Reading a minibinder's interface with a PTS EIIA domain

The target, a PTS EIIA type-1 domain-containing protein from Lactobacillaceae: MFGFNKHESTDELIAPIDGTIVNLKTVSDPVFAQGMMGDGFAIKPDLSSSELLAPISGKVTVAQGHAVGIERDDGLEFLIHIGIDTVSLKGAPFTIFVKQGKKVKAGTPLVDIDWNQIITNKLDPTVMVLIPNSKTNLGSLNVAEEPVTKNQSIGQATAK

The starting binder, with 64 residues and three helices: MSLQEQAKELAAKIKTEDISEEQRKKIKEILMGLIKNANDEKESEKLYNELIKIFKEVLEEKEK

Structure prediction before any mutation:
Amino acid sequence: MFGFNKHESTDELIAPIDGTIVNLKTVSDPVFAQGMMGDGFAIKPDLSSSELLAPISGKVTVAQGHAVGIERDDGLEFLIHIGIDTVSLKGAPFTIFVKQGKKVKAGTPLVDIDWNQIITNKLDPTVMVLIPNSKTNLGSLNVAEEPVTKNQSIGQATAK
Amino acid sequence: MSLQEQAKELAAKIKTEDISEEQRKKIKEILMGLIKNANDEKESEKLYNELIKIFKEVLEEKEK
């Protein structure tokens, strides 16, 4: 095979934003912490970093300012939720670069975030990467809890 | 107290083992609906009321 012919693993996850990965169970909202929206992980963001990237490749299923959904080619559903209770800001902090139906690659910019609007309103800026169909479709999720920079490979989510 | 705050207070009292598979599926559908309908106040209010109802049912059922 000529040249570099990279078959990207559908299982690989990249960090969507600079920050520190923490266990989803530690987030302040019990709906998310108890897994009612599925398994996943959270990132305490570095607030000097405003651009949120797609953590996986797939098709955009939801594009609200505070949340972007992406369905991976194997059917695993991801939901990237920016901050807690940030729906109350009616999209004001968020500039969305994608629409429902768009195909994106891991690393594609999804949203630019004005962290000041979130902090000034006393809201928790924690970013969550959730897998709503994890009970039926997720085989394993392996992500290390550590400081990360956006676009860094951080682990894998393997479909059943 | 807002409906959102009421839902969170109830959720904090719920243990994951007390939620049936059927209830978990309904809760997830409602939560996805809240995200999709974030700009529709009437639909959001309806969905929060449905969520609160399910949370109350979970809490009442564990008393058996």
């Amino acid at each position: 095979m000529f040249g570099f012919n990279k078959h990207e693993s559908t299982d690989e996850l990249i960090a969507p934003i600079d920050g520190t990965i923490v266990n989803l169970k530690t987030v302040s909202d019990p709906v998310f912490a108890q897994g009612m929206m599925g398994d996943g992980f959270a990132i305490k963001p570095d607030l000097s970093s405003s651009e949120l990237l797609a953590p996986i490749s797939g098709k955009v299923t939801v594009a609200q300012g505070h949340a972007v959904g992406i369905e991976r080619d194997d059917g695993l559903e991801f939901l990237i939720h920016i901050g807690i209770d940030t729906v109350s800001l009616k999209g004001a902090p968020f500039t969305i670069f994608v629409k429902q139906g768009k195909k994106v690659k891991a690393g594609t910019p999804l949203v630019d975030i004005d962290w000041n609007q979130i902090i000034t309103n006393k809201l928790d800026p924690t970013v969550m990467v959730l897998i709503p169909n994890s009970k039926t479709n997720l085989g394993s999720l392996n992500v290390a809890e550590e400081p990360v920079t956006k676009n860094q490979s951080i682990g894998q989510a393997t479909a059943k | 107290m807002s409906l959102q705050e009421q839902a969170k207070e109830l959720a904090a009292k719920i243990k994951t083992e007390d939620i049936s598979e059927e209830q978990r599926k309904k809760i997830k559908e409602i939560l996805m609906g809240l995200i999709k309908n974030a700009n529709d106040e009437k639909e959001s209010e309806k969905l929060y009321n449905e969520l609160i109802k399910i949370f109350k049912e979970v809490l009442e059922e564990k008393e058996k």

The site on the target has a hydrophobic core of P30, V31, M36 and M37, next to strand residues V62, A67 and L79. Around it lie polar Q34 and Q64, acidic D29 and D85, and basic K90 and K135. Every structure and binding outcome here is a model's prediction, presumably reasonable but not measured. Edits are always in the binder, and each variant is built on and compared with the current lead, initially the starting design.

We begin with A11H+I14W+T16Y. Binder A11 rests on target P30, I14 on M36 and T16 on Q34. The predicted effect on binding is strongly unfavorable. Y16 gains contacts, but W14 only grazes the target and binder A12 leaves P30. Three rings may be too bulky here.

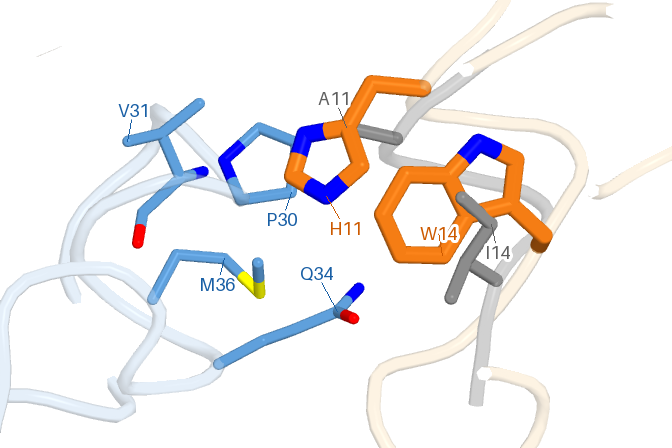
A11H and I14W near target P30, V31, Q34 and M36, with old side chains gray, new ones orange and target residues blue. Each close-up shows one of several predicted models, with close polar atoms joined by dashes; some don't hold up in repeat predictions, and the text doesn't count them.

In I27E+M32F+E41Q, the original I27 and M32 lie against target M36 and M37, while E41 forms a salt bridge with K90. This variant is predicted to be a much weaker binder. It has no reliable placement, so its contacts cannot be read, though a charge beside methionine is plausibly costly.

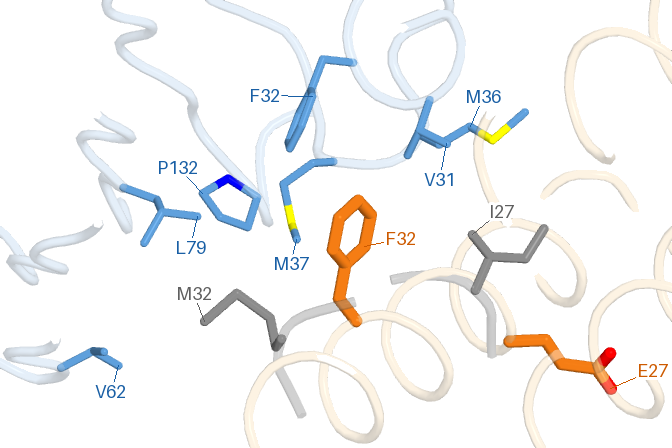
M32F and I27E, overlaid on the earlier design's pose, near target M36, M37 and L79.

K8A+L31R+A38T replaces a lysine paired with target D85, a leucine on target V31, M36 and M37, and an alanine skimming Q64, H66 and V87. The computed verdict is very unfavorable. R31 reaches target D29, but A8 loses the D85 bridge. Moving a charge into the hydrophobic core is probably a poor trade.

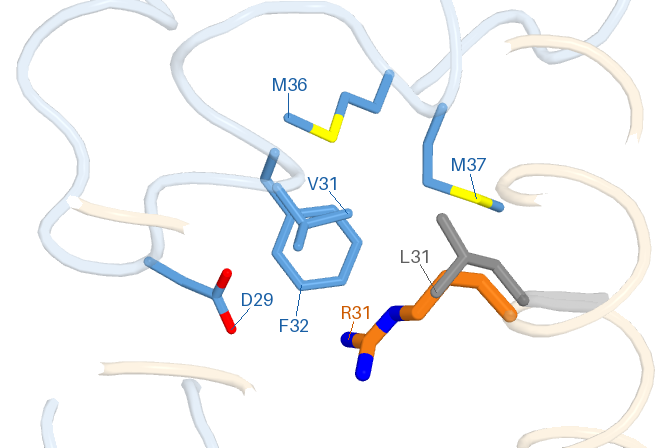
L31R near target D29, V31, M36 and M37.

K8R+L31F+M32R revisits K8 and L31, along with the methionine on target M37. Predicted binding worsens greatly. Both arginines form salt bridges, R8 with target D29 and D85 and R32 with E77, while F31 leaves target V31 and M36. Extra ion pairs apparently cannot make up for disturbed packing.

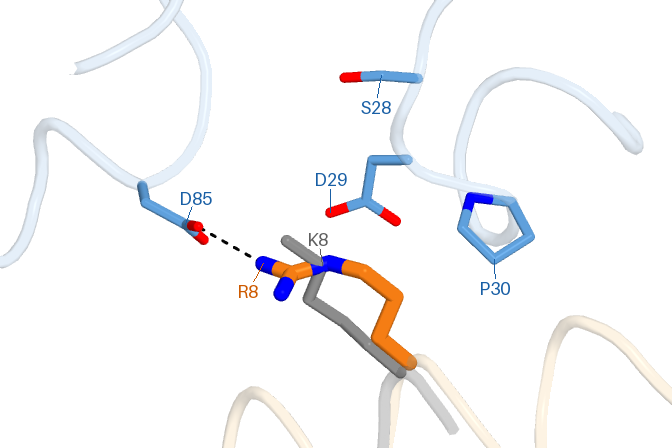
K8R near target D29, P30 and D85.

Next is T16D+K28Q+A38Y. T16 sits on target Q34, K28 hydrogen-bonds to the P132 backbone, and A38 makes little contact. For predicted binding, the combination is beneficial, and it becomes the current lead. D16 pairs with target K135, Q28 hydrogen-bonds to the backbones of both M36 and P132, and Y38 lies across Q64, G65 and K90. An acid suits a lysine neighbor, an amide suits exposed backbone, and a flat ring can cover glycine, but the credit cannot be divided.

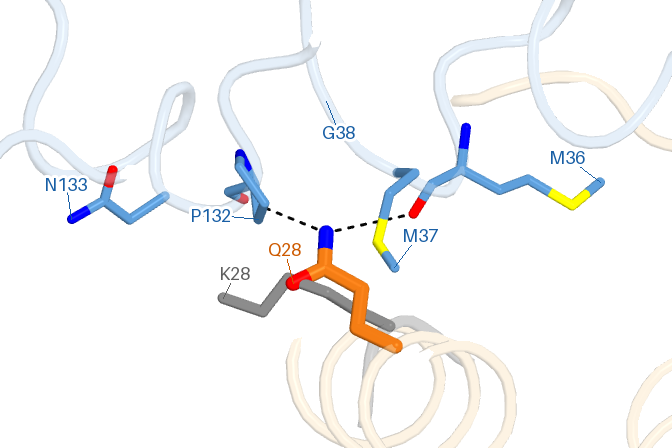
K28Q near target M36, M37 and P132.

K8W+I27V+N39E alters K8, now bridging target D29 and D85, and two residues that only brush M36 and K90. With these edits, the modelled complex is weaker. W8 hydrogen-bonds to target D29 but cannot form salt bridges, and binder A11 loses target P30 and V31. The ring may crowd its neighbor.

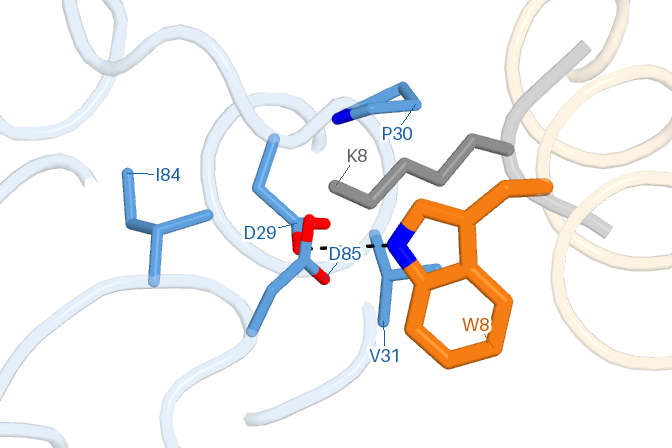
K8W near target D29, P30, V31 and D85.

E41L+Y48S+F55Y changes the third helix, where E41 pairs with target K90, Y48 grazes V87, and F55 covers V31 and M36. The predicted effect is very unfavorable. L41 and S48 make no lasting contact, and Y55 keeps only M36. The lost bridge and a hydroxyl near the hydrophobic core could both contribute.

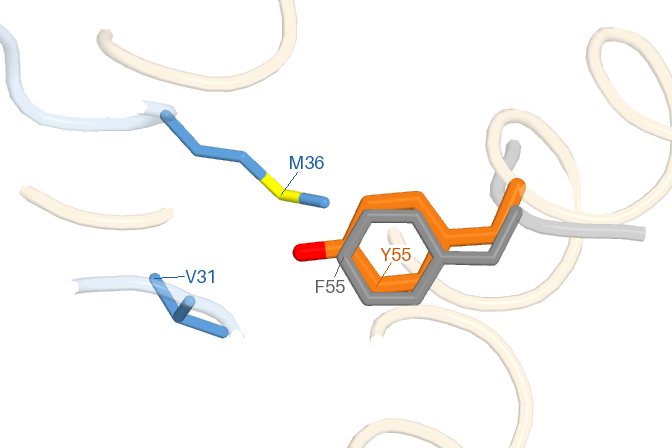
F55Y near target V31 and M36.

Q28E+I35V+Y38F edits the glutamine bonded to target backbone, the isoleucine on target A67 and L79, and the tyrosine over G65. The variant is expected to bind more weakly than the current lead. F38 keeps the ring's contacts, whereas E28 and V35 hardly engage. Glutamate cannot donate hydrogen bonds as glutamine does, and valine is shorter, making these the likelier causes.

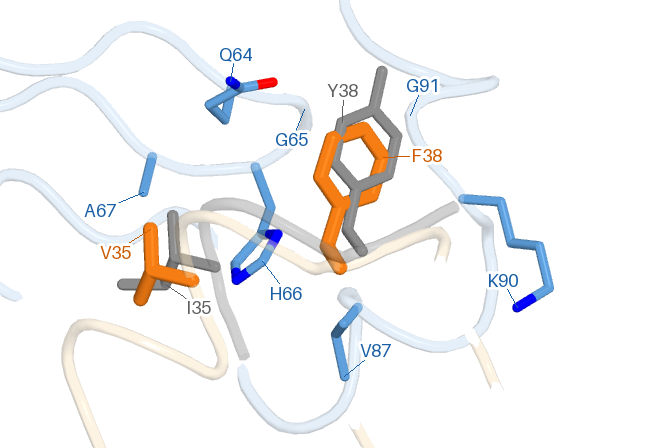
Y38F and I35V near target Q64, G65, A67 and K90.

In R24E+I27M+I35V, the original R24 bonds to the target G35 backbone despite sitting near positive K135, I27 grazes M36, and I35 covers A67 and L79. The predicted verdict is strongly unfavorable. E24 gains a bridge to K135, but the G35 bond goes, as does binder Q28's bond to M36. V35 keeps only L79, and M27 has no stable contact. The backbone bonds may matter more than matching charges.

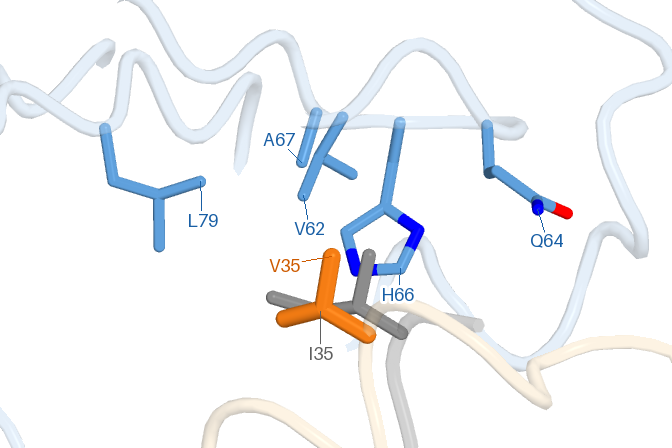
I35V near target V62, A67 and L79.

K8M+L34S+Y38W replaces the lysine between the target's aspartates, a leucine just reaching V87, and the tyrosine on Q64, G65 and K90. Computed binding falls sharply. W38 adds contacts, but M8 has no salt bridges and S34 loses V87. Those losses probably outweigh anything the larger ring offers.

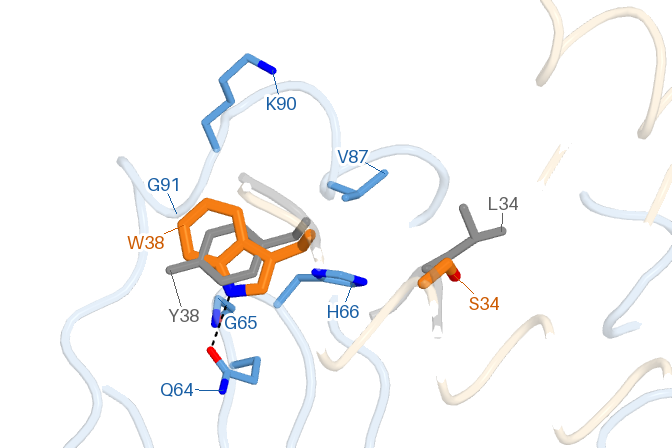
Y38W and L34S near target Q64, G65, V87 and K90.

I14V+R24V+I35V shortens the residues on target M36, on G35 and K135, and on A67 and L79. For binding, this is predicted to be highly detrimental. V14 still meets M36, but V24 lacks the G35 bond and V35 touches only lightly. Binder Q28 again loses target M36 and M37, suggesting that R24 helps position it.

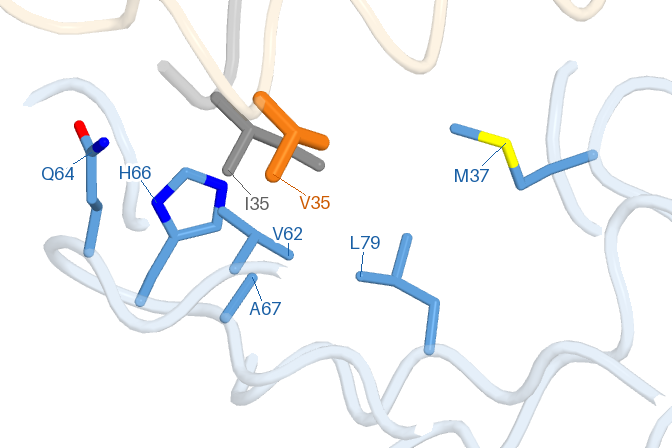
I35V near target M37, V62, A67 and L79.

K8R+A11M+L34Y enlarges the lysine at target D29 and D85, the alanine against P30, V31 and M36, and the leucine near V87. The modelled complex becomes much weaker. R8 keeps both bridges, M11 adds target Q34 and Y34 rests on V87, yet binder A12, I14 and I35 each lose a contact. Added bulk may hold the surfaces apart.

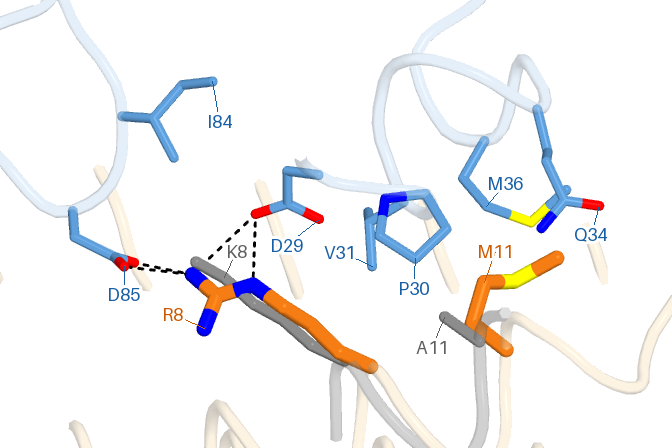
A11M and K8R near target D29, P30, V31, M36 and D85.

I14L+Y48R+F55V changes the isoleucine on target M36, the tyrosine near V87, and the phenylalanine on V31 and M36. The predicted effect is strongly unfavorable. L14 keeps M36, but neither R48 nor V55 holds any contact. Valine is probably too short to reach from position 55.

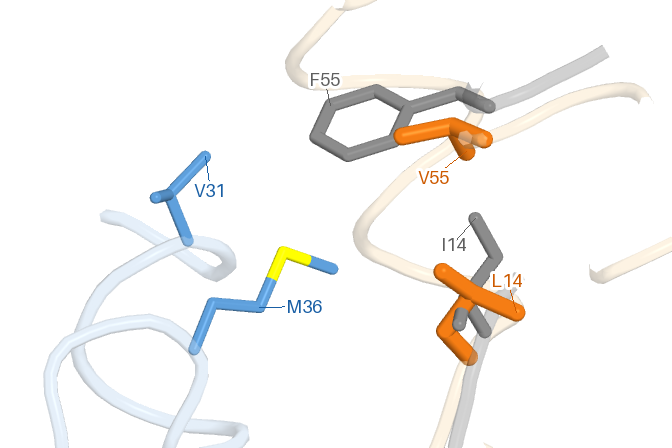
I14L and F55V near target V31 and M36.

In L34I+F55L+E63N, binder L34 skims target V87, F55 covers V31 and M36, and E63 has no regular partner. This variant is predicted to be a stronger binder and becomes the current lead. I34 settles on V87, L55 keeps M36 and binder I27 regains it, although K8 loses its D29 bridge. N63 stays out of contact. A better hydrophobic fit is plausible, with no single edit isolated.

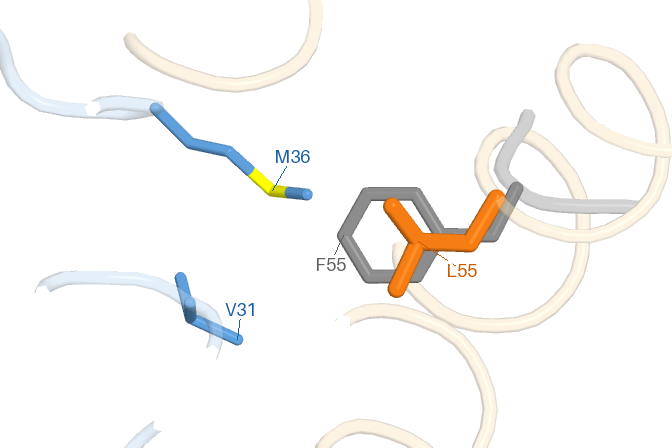
F55L near target V31 and M36.

A11M+A12S+D16P edits two alanines against target P30 and the aspartate paired with K135. The computed verdict is very unfavorable. M11 keeps the same partners, S12 only brushes P30, and binder P16 trades the salt bridge for contact with Q34. Crowding and the lost charge may both hurt.

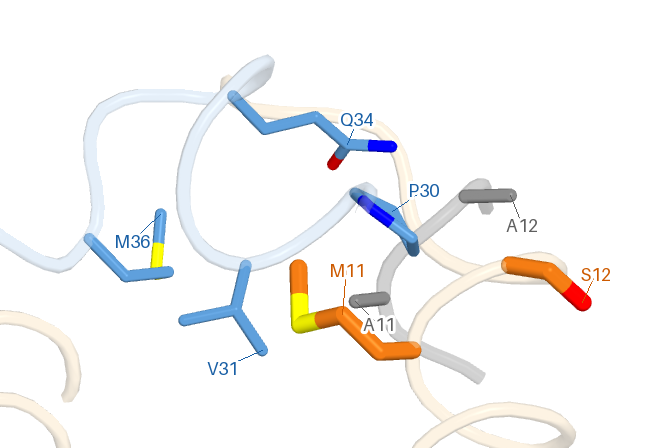
A11M and A12S near target P30, V31 and M36.

A11L+D16Q+I35D returns to A11 and D16 and adds the isoleucine on target A67 and L79. Predicted binding worsens greatly. L11 keeps its partners, but binder K8 and A12 leave P30. Q16 bonds to the target G35 backbone instead of K135, and D35 turns to H66, probably because a carboxylate suits the hydrophobic strands poorly.

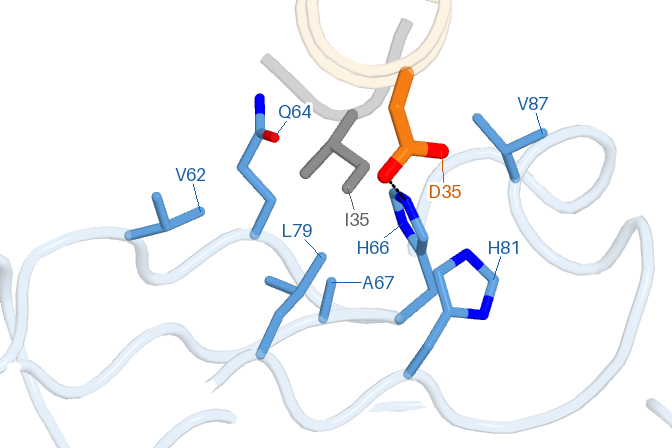
I35D near target H66, A67 and L79.

K8R+I14R+R24Y replaces residues that meet target D85, M36 and the G35 backbone, respectively. For predicted binding, it is highly detrimental. R8 bridges both aspartates, R14 bonds to target Q34, and Y24 bonds to the G35 and G38 backbones. These gains do not explain the result, though binder D16 does lose K135 and I19 loses M36.

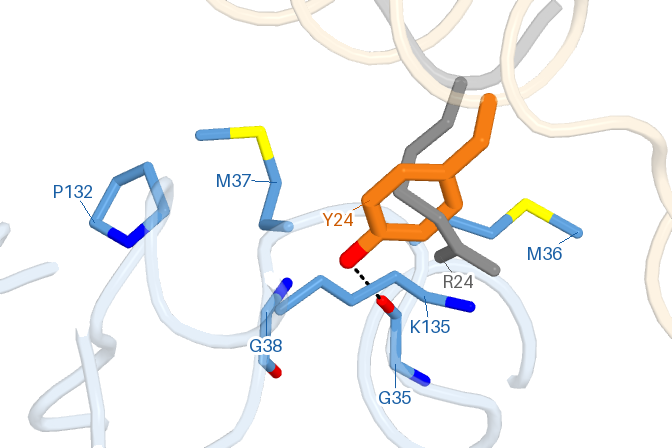
R24Y near target G35, M36, G38 and K135.

I19A+R24Y+L31V alters the isoleucine on target M36, the arginine at G35 and K135, and the leucine on V31 and M37. The modelled complex is far weaker, and the binder sits differently. A19 hardly reaches M36, Y24 bonds to the Q34 backbone, and binder V31 meets M37 and P132. Trimming two hydrophobic anchors may let the binder slide.

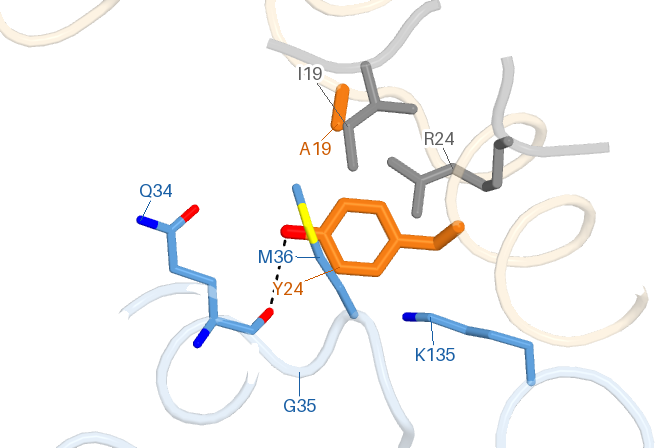
R24Y and I19A near target Q34, G35, M36 and K135, with the old binder overlaid on the new pose.

The best design carries T16D+K28Q+A38Y and L34I+F55L+E63N. It is predicted to bind far better than the start, with a confidently modelled interface.

Its sequence: MSLQEQAKELAAKIKDEDISEEQRKKIQEILMGIIKNYNDEKESEKLYNELIKILKEVLEEKNK

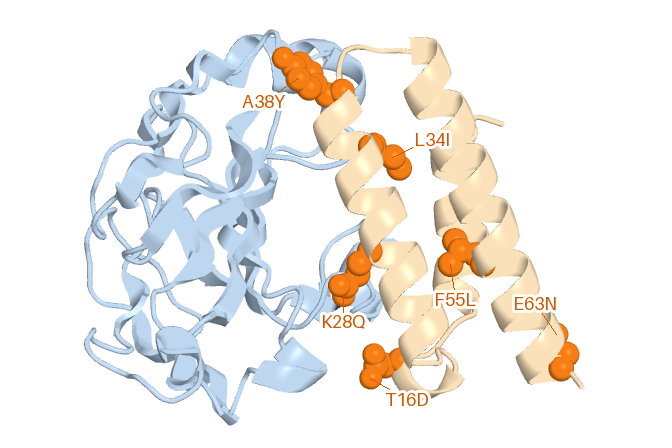
The final complex, with the target pale blue, the binder pale orange and side chains that differ from the start as orange spheres.

Because the edits came in groups, what this target wants is an inference at each position. The predictions favor aliphatic side chains around target M36, from binder I14, I19, I27 and L55, with L31 and M32 on M37, I35 on A67 and L79, and I34 on V87. They favor small alanines at binder 11 and 12, against target P30. At the rim, they favor K8 facing target D85, D16 facing K135, R24 and Q28 bonding to target backbone, and Y38 lying over Q64, G65 and K90.

The predictions disfavor bulk at binder 11, charges at 31, 32 or 35, and shortening 31 or 35 to valine. They also disfavor giving up backbone hydrogen bonds for a better-looking charge pair, or adding contacts that dislodge the packing nearby.